Shaping a nanobody against a barstar domain protein

The target is a barstar (barnase inhibitor) domain-containing protein from Psychrobacter.

Target sequence: MSQAIYYINQNGINQNGTTLSDSIPEQAVNIPIGKVLDKENLLTSLAKACDFPSYFVHNWDSAWDCLTDSDVTHLQLSLTKTETINTKDFNVFKSIIEDAYKDFGKPQLWVIVSSEIVSSEDKD

Starting nanobody, numbered sequentially rather than by an antibody scheme: QVQLVESGGALVQPGGSLRLSCAASGFTLSGYKMRWYRQAPGKEREWVATISRSGSNIAYEDSVKGRFTISRDDARNTVYLQMNSLKPEDTAVYYCAKIRYDAEIGGPKVSWGQGTQVTVSS

Here is the predicted structure of the unmutated complex.
Amino acid sequence: MSQAIYYINQNGINQNGTTLSDSIPEQAVNIPIGKVLDKENLLTSLAKACDFPSYFVHNWDSAWDCLTDSDVTHLQLSLTKTETINTKDFNVFKSIIEDAYKDFGKPQLWVIVSSEIVSSEDKD
Amino acid sequence: QVQLVESGGALVQPGGSLRLSCAASGFTLSGYKMRWYRQAPGKEREWVATISRSGSNIAYEDSVKGRFTISRDDARNTVYLQMNSLKPEDTAVYYCAKIRYDAEIGGPKVSWGQGTQVTVSS
Repeated sequence: MSQAIYYINQNGINQNGTTLSDSIPEQAVNIPIGKVLDKENLLTSLAKACDFPSYFVHNWDSAWDCLTDSDVTHLQLSLTKTETINTKDFNVFKSIIEDAYKDFGKPQLWVIVSSEIVSSEDKD
Repeated sequence: QVQLVESGGALVQPGGSLRLSCAASGFTLSGYKMRWYRQAPGKEREWVATISRSGSNIAYEDSVKGRFTISRDDARNTVYLQMNSLKPEDTAVYYCAKIRYDAEIGGPKVSWGQGTQVTVSS
């Protein structure tokens, strides 16, 4: 069953010992993020990665609109060099991906994490 | 004042066609993703179709694919739902909706129209 967001451990080993990097689609567009993940950095990087159109205004509602107008189908985001994550901002970012996927079956996102795994689906 | 007003609902025979219109006033449709929903008697309101802000992406609920077409005419500030090959199970009140993302609730905020009744007699 397909889902909007997948988490991949940077070590790349799944439960059967195969490399998880093979599960990231080769067409996945990278969202470059550095040491700080927050609203401003996410919006800037997503807009560049997806080539957002000229109507984009630097806020979540506009990013959601631009994402649902985009033809990008696969995204990847590496958190392995990220030192600070604004959790609220990351949750909003994930929800716009999930809502876009719910509407149009795209995009899907692969999040690459370090060995201290952030739970992707806590209790509903 | 901000309003969405649906029109075009009617009584129609099975196999017939209708075009629903959703006119916006007090705001500009070109800034919004738009959806159609429907609610049959005794059922929950269900999603029918979505059109992206630019119109570049369109999605349909499975039971209406190939029969219904959503479109937008931003110059006329209107969204349409062309319904062909109508069936008794399409009988419902049809609502258009504008959609914004609301970061405070962490999800879409839906603004509804008044609805228009479609009845497919059998």

Every structure and every effect on binding below is a computed prediction, plausible but never measured.

The first round makes the swap I58V in the binder's CDR2, where I58 only grazes target F104. The predicted status of I58V is affinity retained, and the starting design remains the incumbent, the best design so far. Valine grazes F104 too, so the missing methyl group seems unimportant. Binder N57 loses a hydrogen bond to target S70, and binder R100 its salt bridge to target D61, at no evident cost.

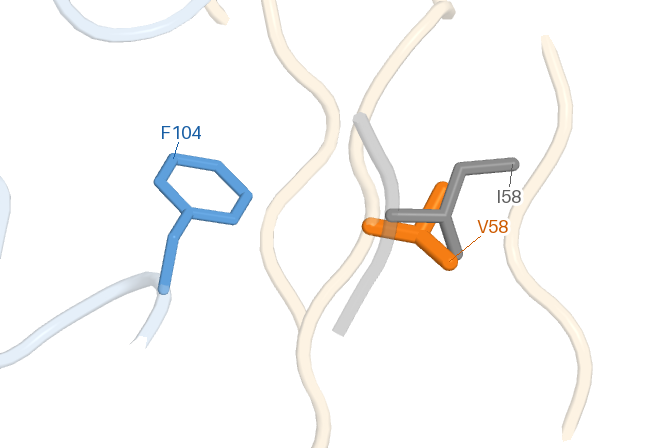
I58V beside target F104, with the old side chain in gray, the new one in orange and the target in blue. In every panel, a dashed line is a polar contact in that particular model; the description keeps to bonds found in a majority of the models.

The next round tries Y101E in CDR3. The tyrosine rests against target D61, W64, V92 and I96, hydrogen-bonds to S95, and bonds through its backbone to D61. Through this swap, predicted affinity falls steeply. The variant has no reliable pose, but the likely problem is that a short, charged side chain replaces a ring on a largely hydrophobic patch flanked by acids.

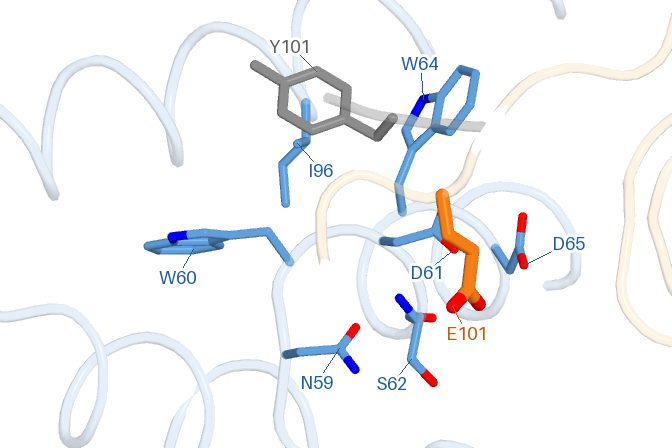
Y101E laid onto the earlier pose, with target W60, D61, W64 and I96.

K33W changes a CDR1 lysine that lies against target W64 and T68 and forms a salt bridge with D103. Should the binder carry K33W, its affinity is expected to fall sharply. No dependable pose emerges. The bulky indole may be hard to fit into an otherwise unchanged interface.

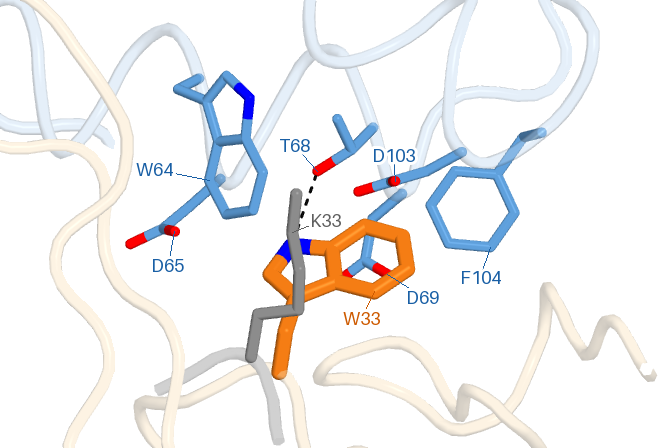
K33W among target W64, D65, T68 and D103.

Round four combines S52M/N57G/I99L/G106L. In CDR2, S52 hydrogen-bonds to target D69, while N57 bonds to target K106 and the backbone of T68 and S70, and leans on F104. In CDR3, I99 contacts target W64 and G106 brushes target S95. With these swaps in place, the target is predicted to be engaged far worse than by the incumbent. The binder's placement is uncertain. Stripping hydrogen-bonding groups from CDR2 is a plausible cause, though no single swap can be blamed.

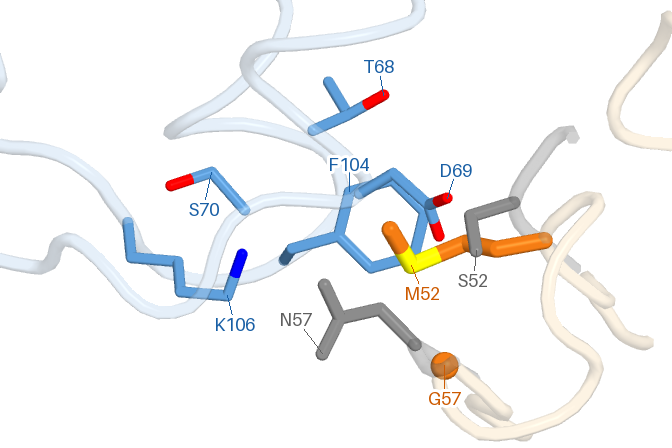
S52M/N57G with target T68, D69, S70, F104 and K106.

R100W replaces a CDR3 arginine that lies against target D61 and pairs with its charge. For the binder carrying R100W, the modelled association is disfavored relative to the incumbent. Tryptophan still touches D61 but cannot form the salt bridge. Since that bridge vanishes harmlessly in the first round, the cost may come from putting a large neutral ring where a positive charge faces an acidic surface.

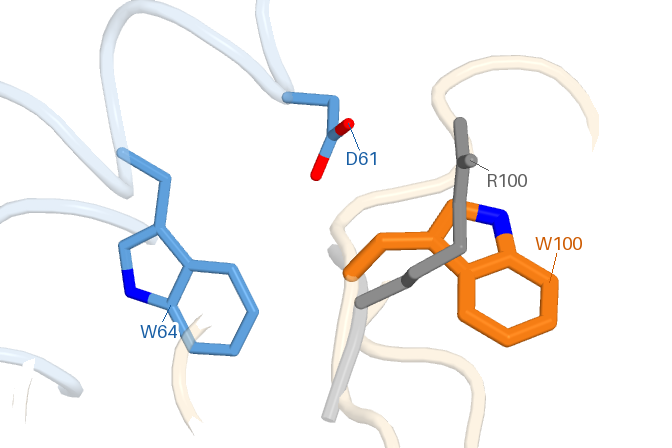
R100W beside target D61 and W64.

Next comes R35I/T50S/S52T/N57S. R35 in CDR1 forms a salt bridge with target D103. In CDR2, T50 skims target D103 and F104, S52 bonds to target D69, and N57 bonds to target T68, S70 and K106. The predicted status of this set is affinity greatly diminished. There is no trustworthy pose to inspect, but removing the arginine's charge and shortening the asparagine could undo several polar links at once.

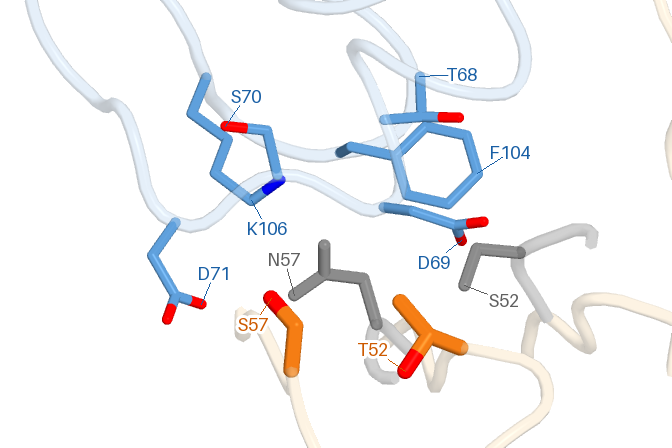
S52T/N57S near target T68, D69, S70, F104 and K106.

Round seven tries K33W/S52H/R100K/G107N across all three loops. K33 touches target W64, T68 and D103, S52 bonds to target D69, R100 pairs with target D61, and G107 grazes target D99. Through these swaps, computed affinity falls. W33 lies against target W64, D65, T68 and F104 and hydrogen-bonds to D65, while binder W47 picks up target D103 and binder Y101 picks up target D99. However, H52 and K100 hardly reach their former partners, and binder S54 and S56 lose their hydrogen bonds to target D69. Tryptophan can thus be accommodated in this company, but the new contacts apparently do not repay the loosened hold on D69.

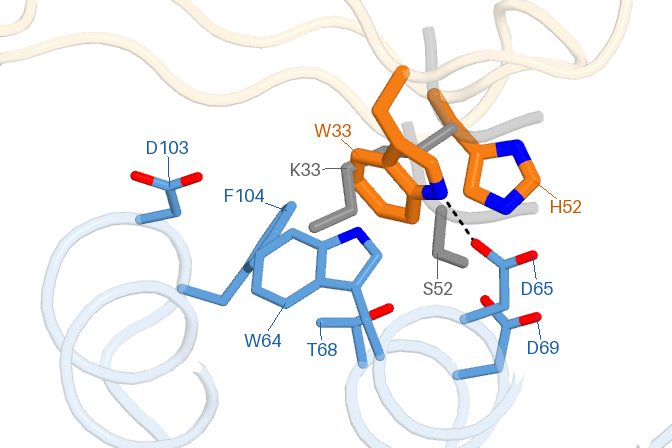
K33W/S52H with target W64, D65, T68, D69 and F104.

S54T alters a CDR2 serine that hydrogen-bonds to target D69 through both backbone and side chain. Should the binder carry S54T, its affinity is expected to hold steady, so the incumbent stays. Threonine keeps both bonds and adds some packing against D69, while binder R100 again loses its bridge to target D61. A small hydroxyl-bearing residue seems a ready substitute here.

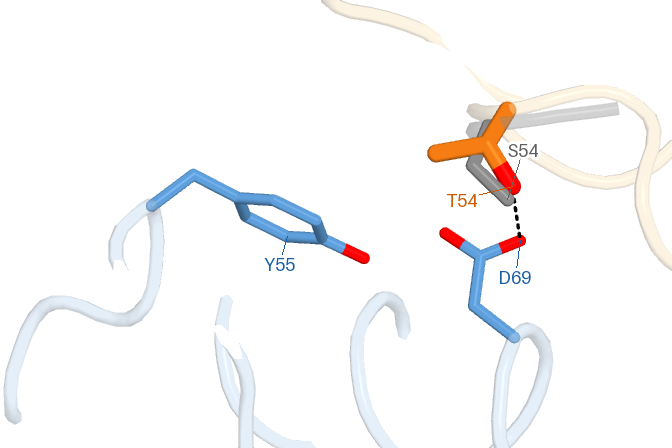
S54T beside target Y55 and D69.

S54K puts lysine in place of the same serine at target D69. With S54K in place, the target is predicted to be engaged worse than by the incumbent. The pose is unresolved, so contacts cannot explain the result. Perhaps a long side chain disturbs the close approach of the backbone to D69, despite its complementary charge.

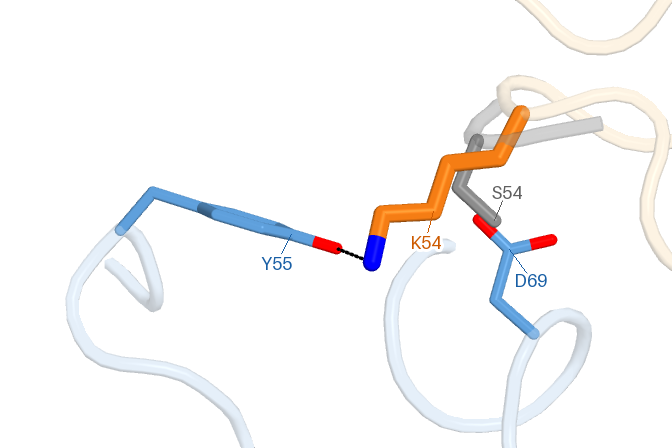
S54K beside target Y55 and D69.

Round ten makes G106R in CDR3, where the glycine only brushes target S95. For the binder carrying G106R, the modelled association is favored, and this variant becomes the incumbent. The arginine lies along target N91 and V92 and forms a salt bridge with D122 near the target's C-terminus. It probably helps by covering surface that glycine cannot reach and by bringing positive charge to an acidic partner.

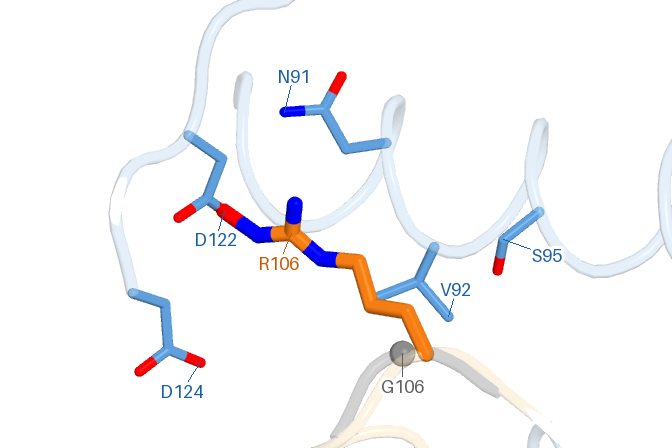
G106R with target N91, V92, S95, D122 and D124.

On that background, K33Q replaces the CDR1 lysine that contacts target W64 and T68 and pairs with D103. The predicted status of K33Q is affinity improved, and the swap is carried forward with G106R. Glutamine keeps only the contact with W64, so the contacts do not explain the gain. One possibility is that a neutral side chain of moderate size is cheaper to bury here than a charged one, especially as binder R35 already pairs with target D103.

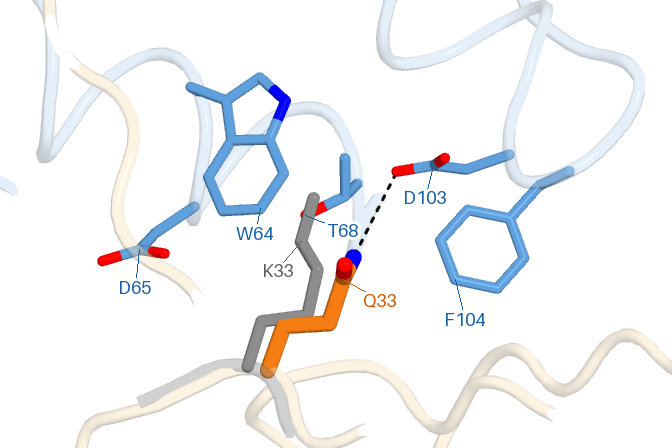
K33Q among target W64, D65, T68 and D103.

Round twelve tries S54Y/I58V/Y101I/A103N. In the incumbent's CDR2, S54 bonds to target D69 and I58 grazes target F104. In CDR3, Y101 now contacts target W60, D61, W64, S95 and I96, and A103 rests on target W60. Through these swaps, predicted affinity drops steeply. No credible pose results. I58V is neutral alone in the first round, so suspicion falls on the others, particularly the lost ring at 101 and the added bulk at 54.

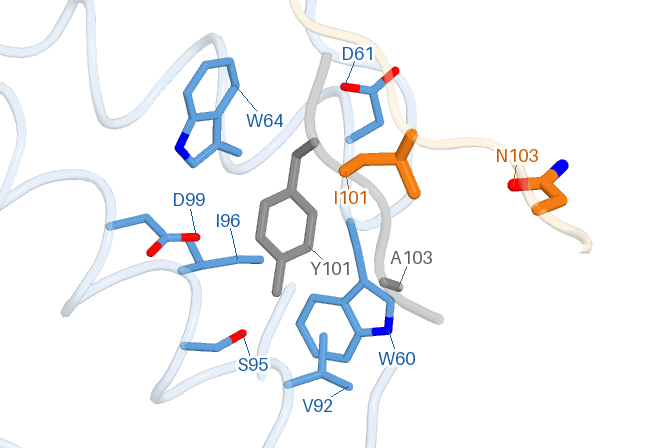
Y101I/A103N laid onto the earlier pose, with target W60, D61, W64, S95 and I96.

Q33V/R35I/T50M/S54D spans CDR1 and CDR2. Q33 sits against target W64, R35 pairs with target D103, T50 now rests on target F104, and S54 bonds to target D69. Should the binder carry this set, its affinity is expected to fall a long way. The complex cannot be placed reliably. Removing a positive charge at one target aspartate and adding a negative charge at another is a likely burden, although the swaps are not tested separately.

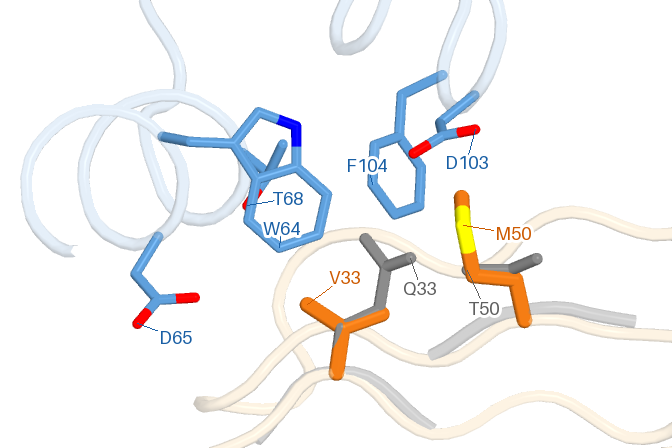
Q33V/T50M laid onto the earlier pose, with target W64, T68, D103 and F104.

V110I changes a CDR3 valine that makes no lasting contact with the target. With V110I in place, the target is predicted to be engaged about as well as by the incumbent, which stays. Isoleucine also lies clear of the interface, presumably why little changes.

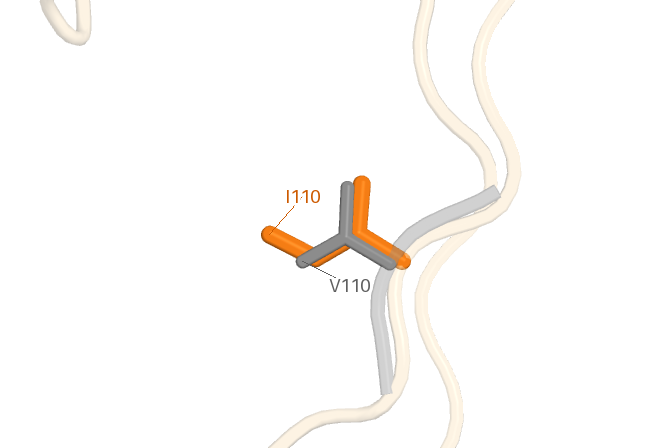
V110I, with no target residue close enough to draw.

Round fifteen applies Y101E to the incumbent bearing Q33 and R106, whose CDR3 tyrosine contacts target W60, D61, W64, S95 and I96. For the binder carrying Y101E, the modelled association is strongly disfavored. Once more no reliable pose appears, suggesting that the accepted swaps do not relieve the dependence on this tyrosine.

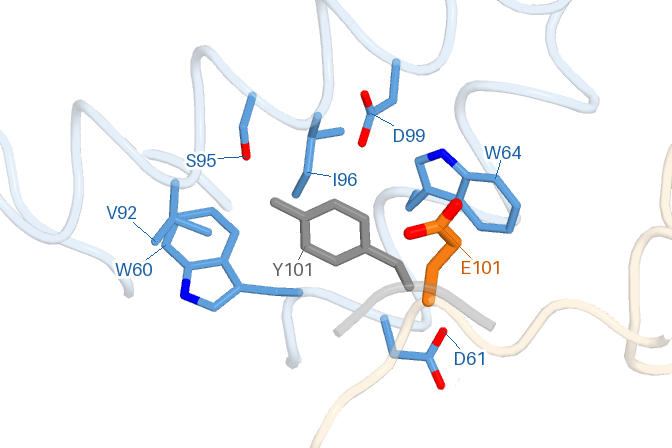
Y101E laid onto the earlier pose, with target W60, D61, W64, S95 and I96.

Next is T50I/S54A/R100K/V110I. In CDR2, T50 rests on target F104 and S54 bonds to target D69. In CDR3, R100 by now only skims target D61 and W64, and V110 has no stable partner. The predicted status of this set is affinity improved, and all four swaps enter the incumbent.

I50 lies against both D103 and F104 of the target, K100 forms a salt bridge with target D61, and A54 keeps the backbone bond to target D69 despite lacking a hydroxyl. I110 remains out of contact. Binder S56 settles against target D69, while binder S52 loses its packing against target F104 and binder R53 its backbone bond to D69. Better hydrophobic packing at 50 and the restored charge pair at 100 are plausible contributors, but neither is isolated.

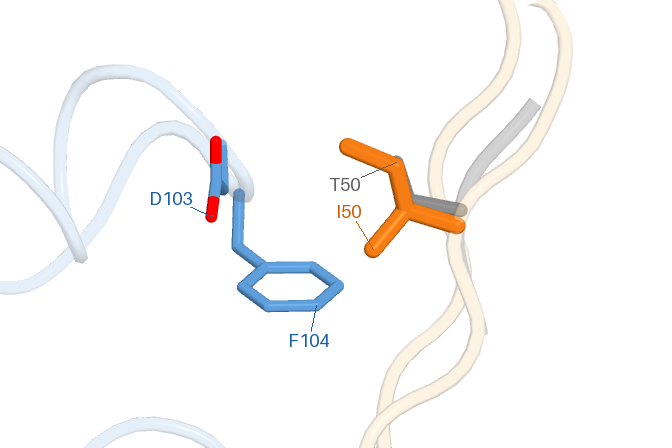
T50I beside target D103 and F104.

S56A trims the CDR2 serine that now sits against target D69. Through this swap, computed affinity holds steady, and the incumbent is kept. Alanine makes the same contact and binder S52 gains one with target T68, so the hydroxyl at 56 appears dispensable.

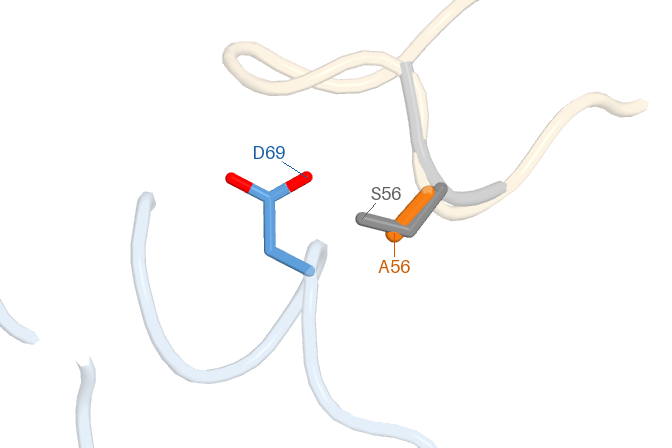
S56A beside target D69.

The best design overall carries K33Q/T50I/S54A/R100K/G106R/V110I. It is predicted to bind far better than the start, with a confidently modelled interface.

Final sequence: QVQLVESGGALVQPGGSLRLSCAASGFTLSGYQMRWYRQAPGKEREWVAIISRAGSNIAYEDSVKGRFTISRDDARNTVYLQMNSLKPEDTAVYYCAKIKYDAEIRGPKISWGQGTQVTVSS

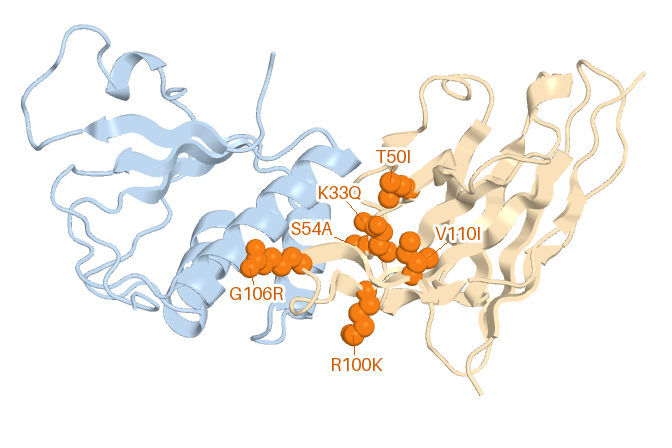
The whole final complex, with the target in pale blue, the binder in pale orange and the side chains that differ from the start as orange spheres.

The predictions favor a binder that covers the target's W60, W64, I96 and F104 while meeting the surrounding aspartates with hydrogen bonds and well-placed positive charge. In CDR3, that means tyrosine at 101 against target W64 and I96, supported by nonpolar I99 and A103, with a basic residue at 100 near target D61 and arginine at 106 reaching target N91. In CDR1, neutral glutamine is preferred at 33, while R35 keeps the salt bridge to target D103, although its importance is inferred only from combined swaps.

In CDR2, the favored design sets isoleucine at 50 against target F104 and small residues at 52, 54 and 56 around target D69. It retains R53, never varied, against target Y55 and D65, and N57 for its hydrogen bonds to target T68, S70 and K106. The predictions argue against glutamate at 101, tryptophan at 33 or 100, and long or bulky side chains next to target D69. Positive charge helps only in some places, even on this acidic target, as lysine at binder positions 33 and 54 suggests.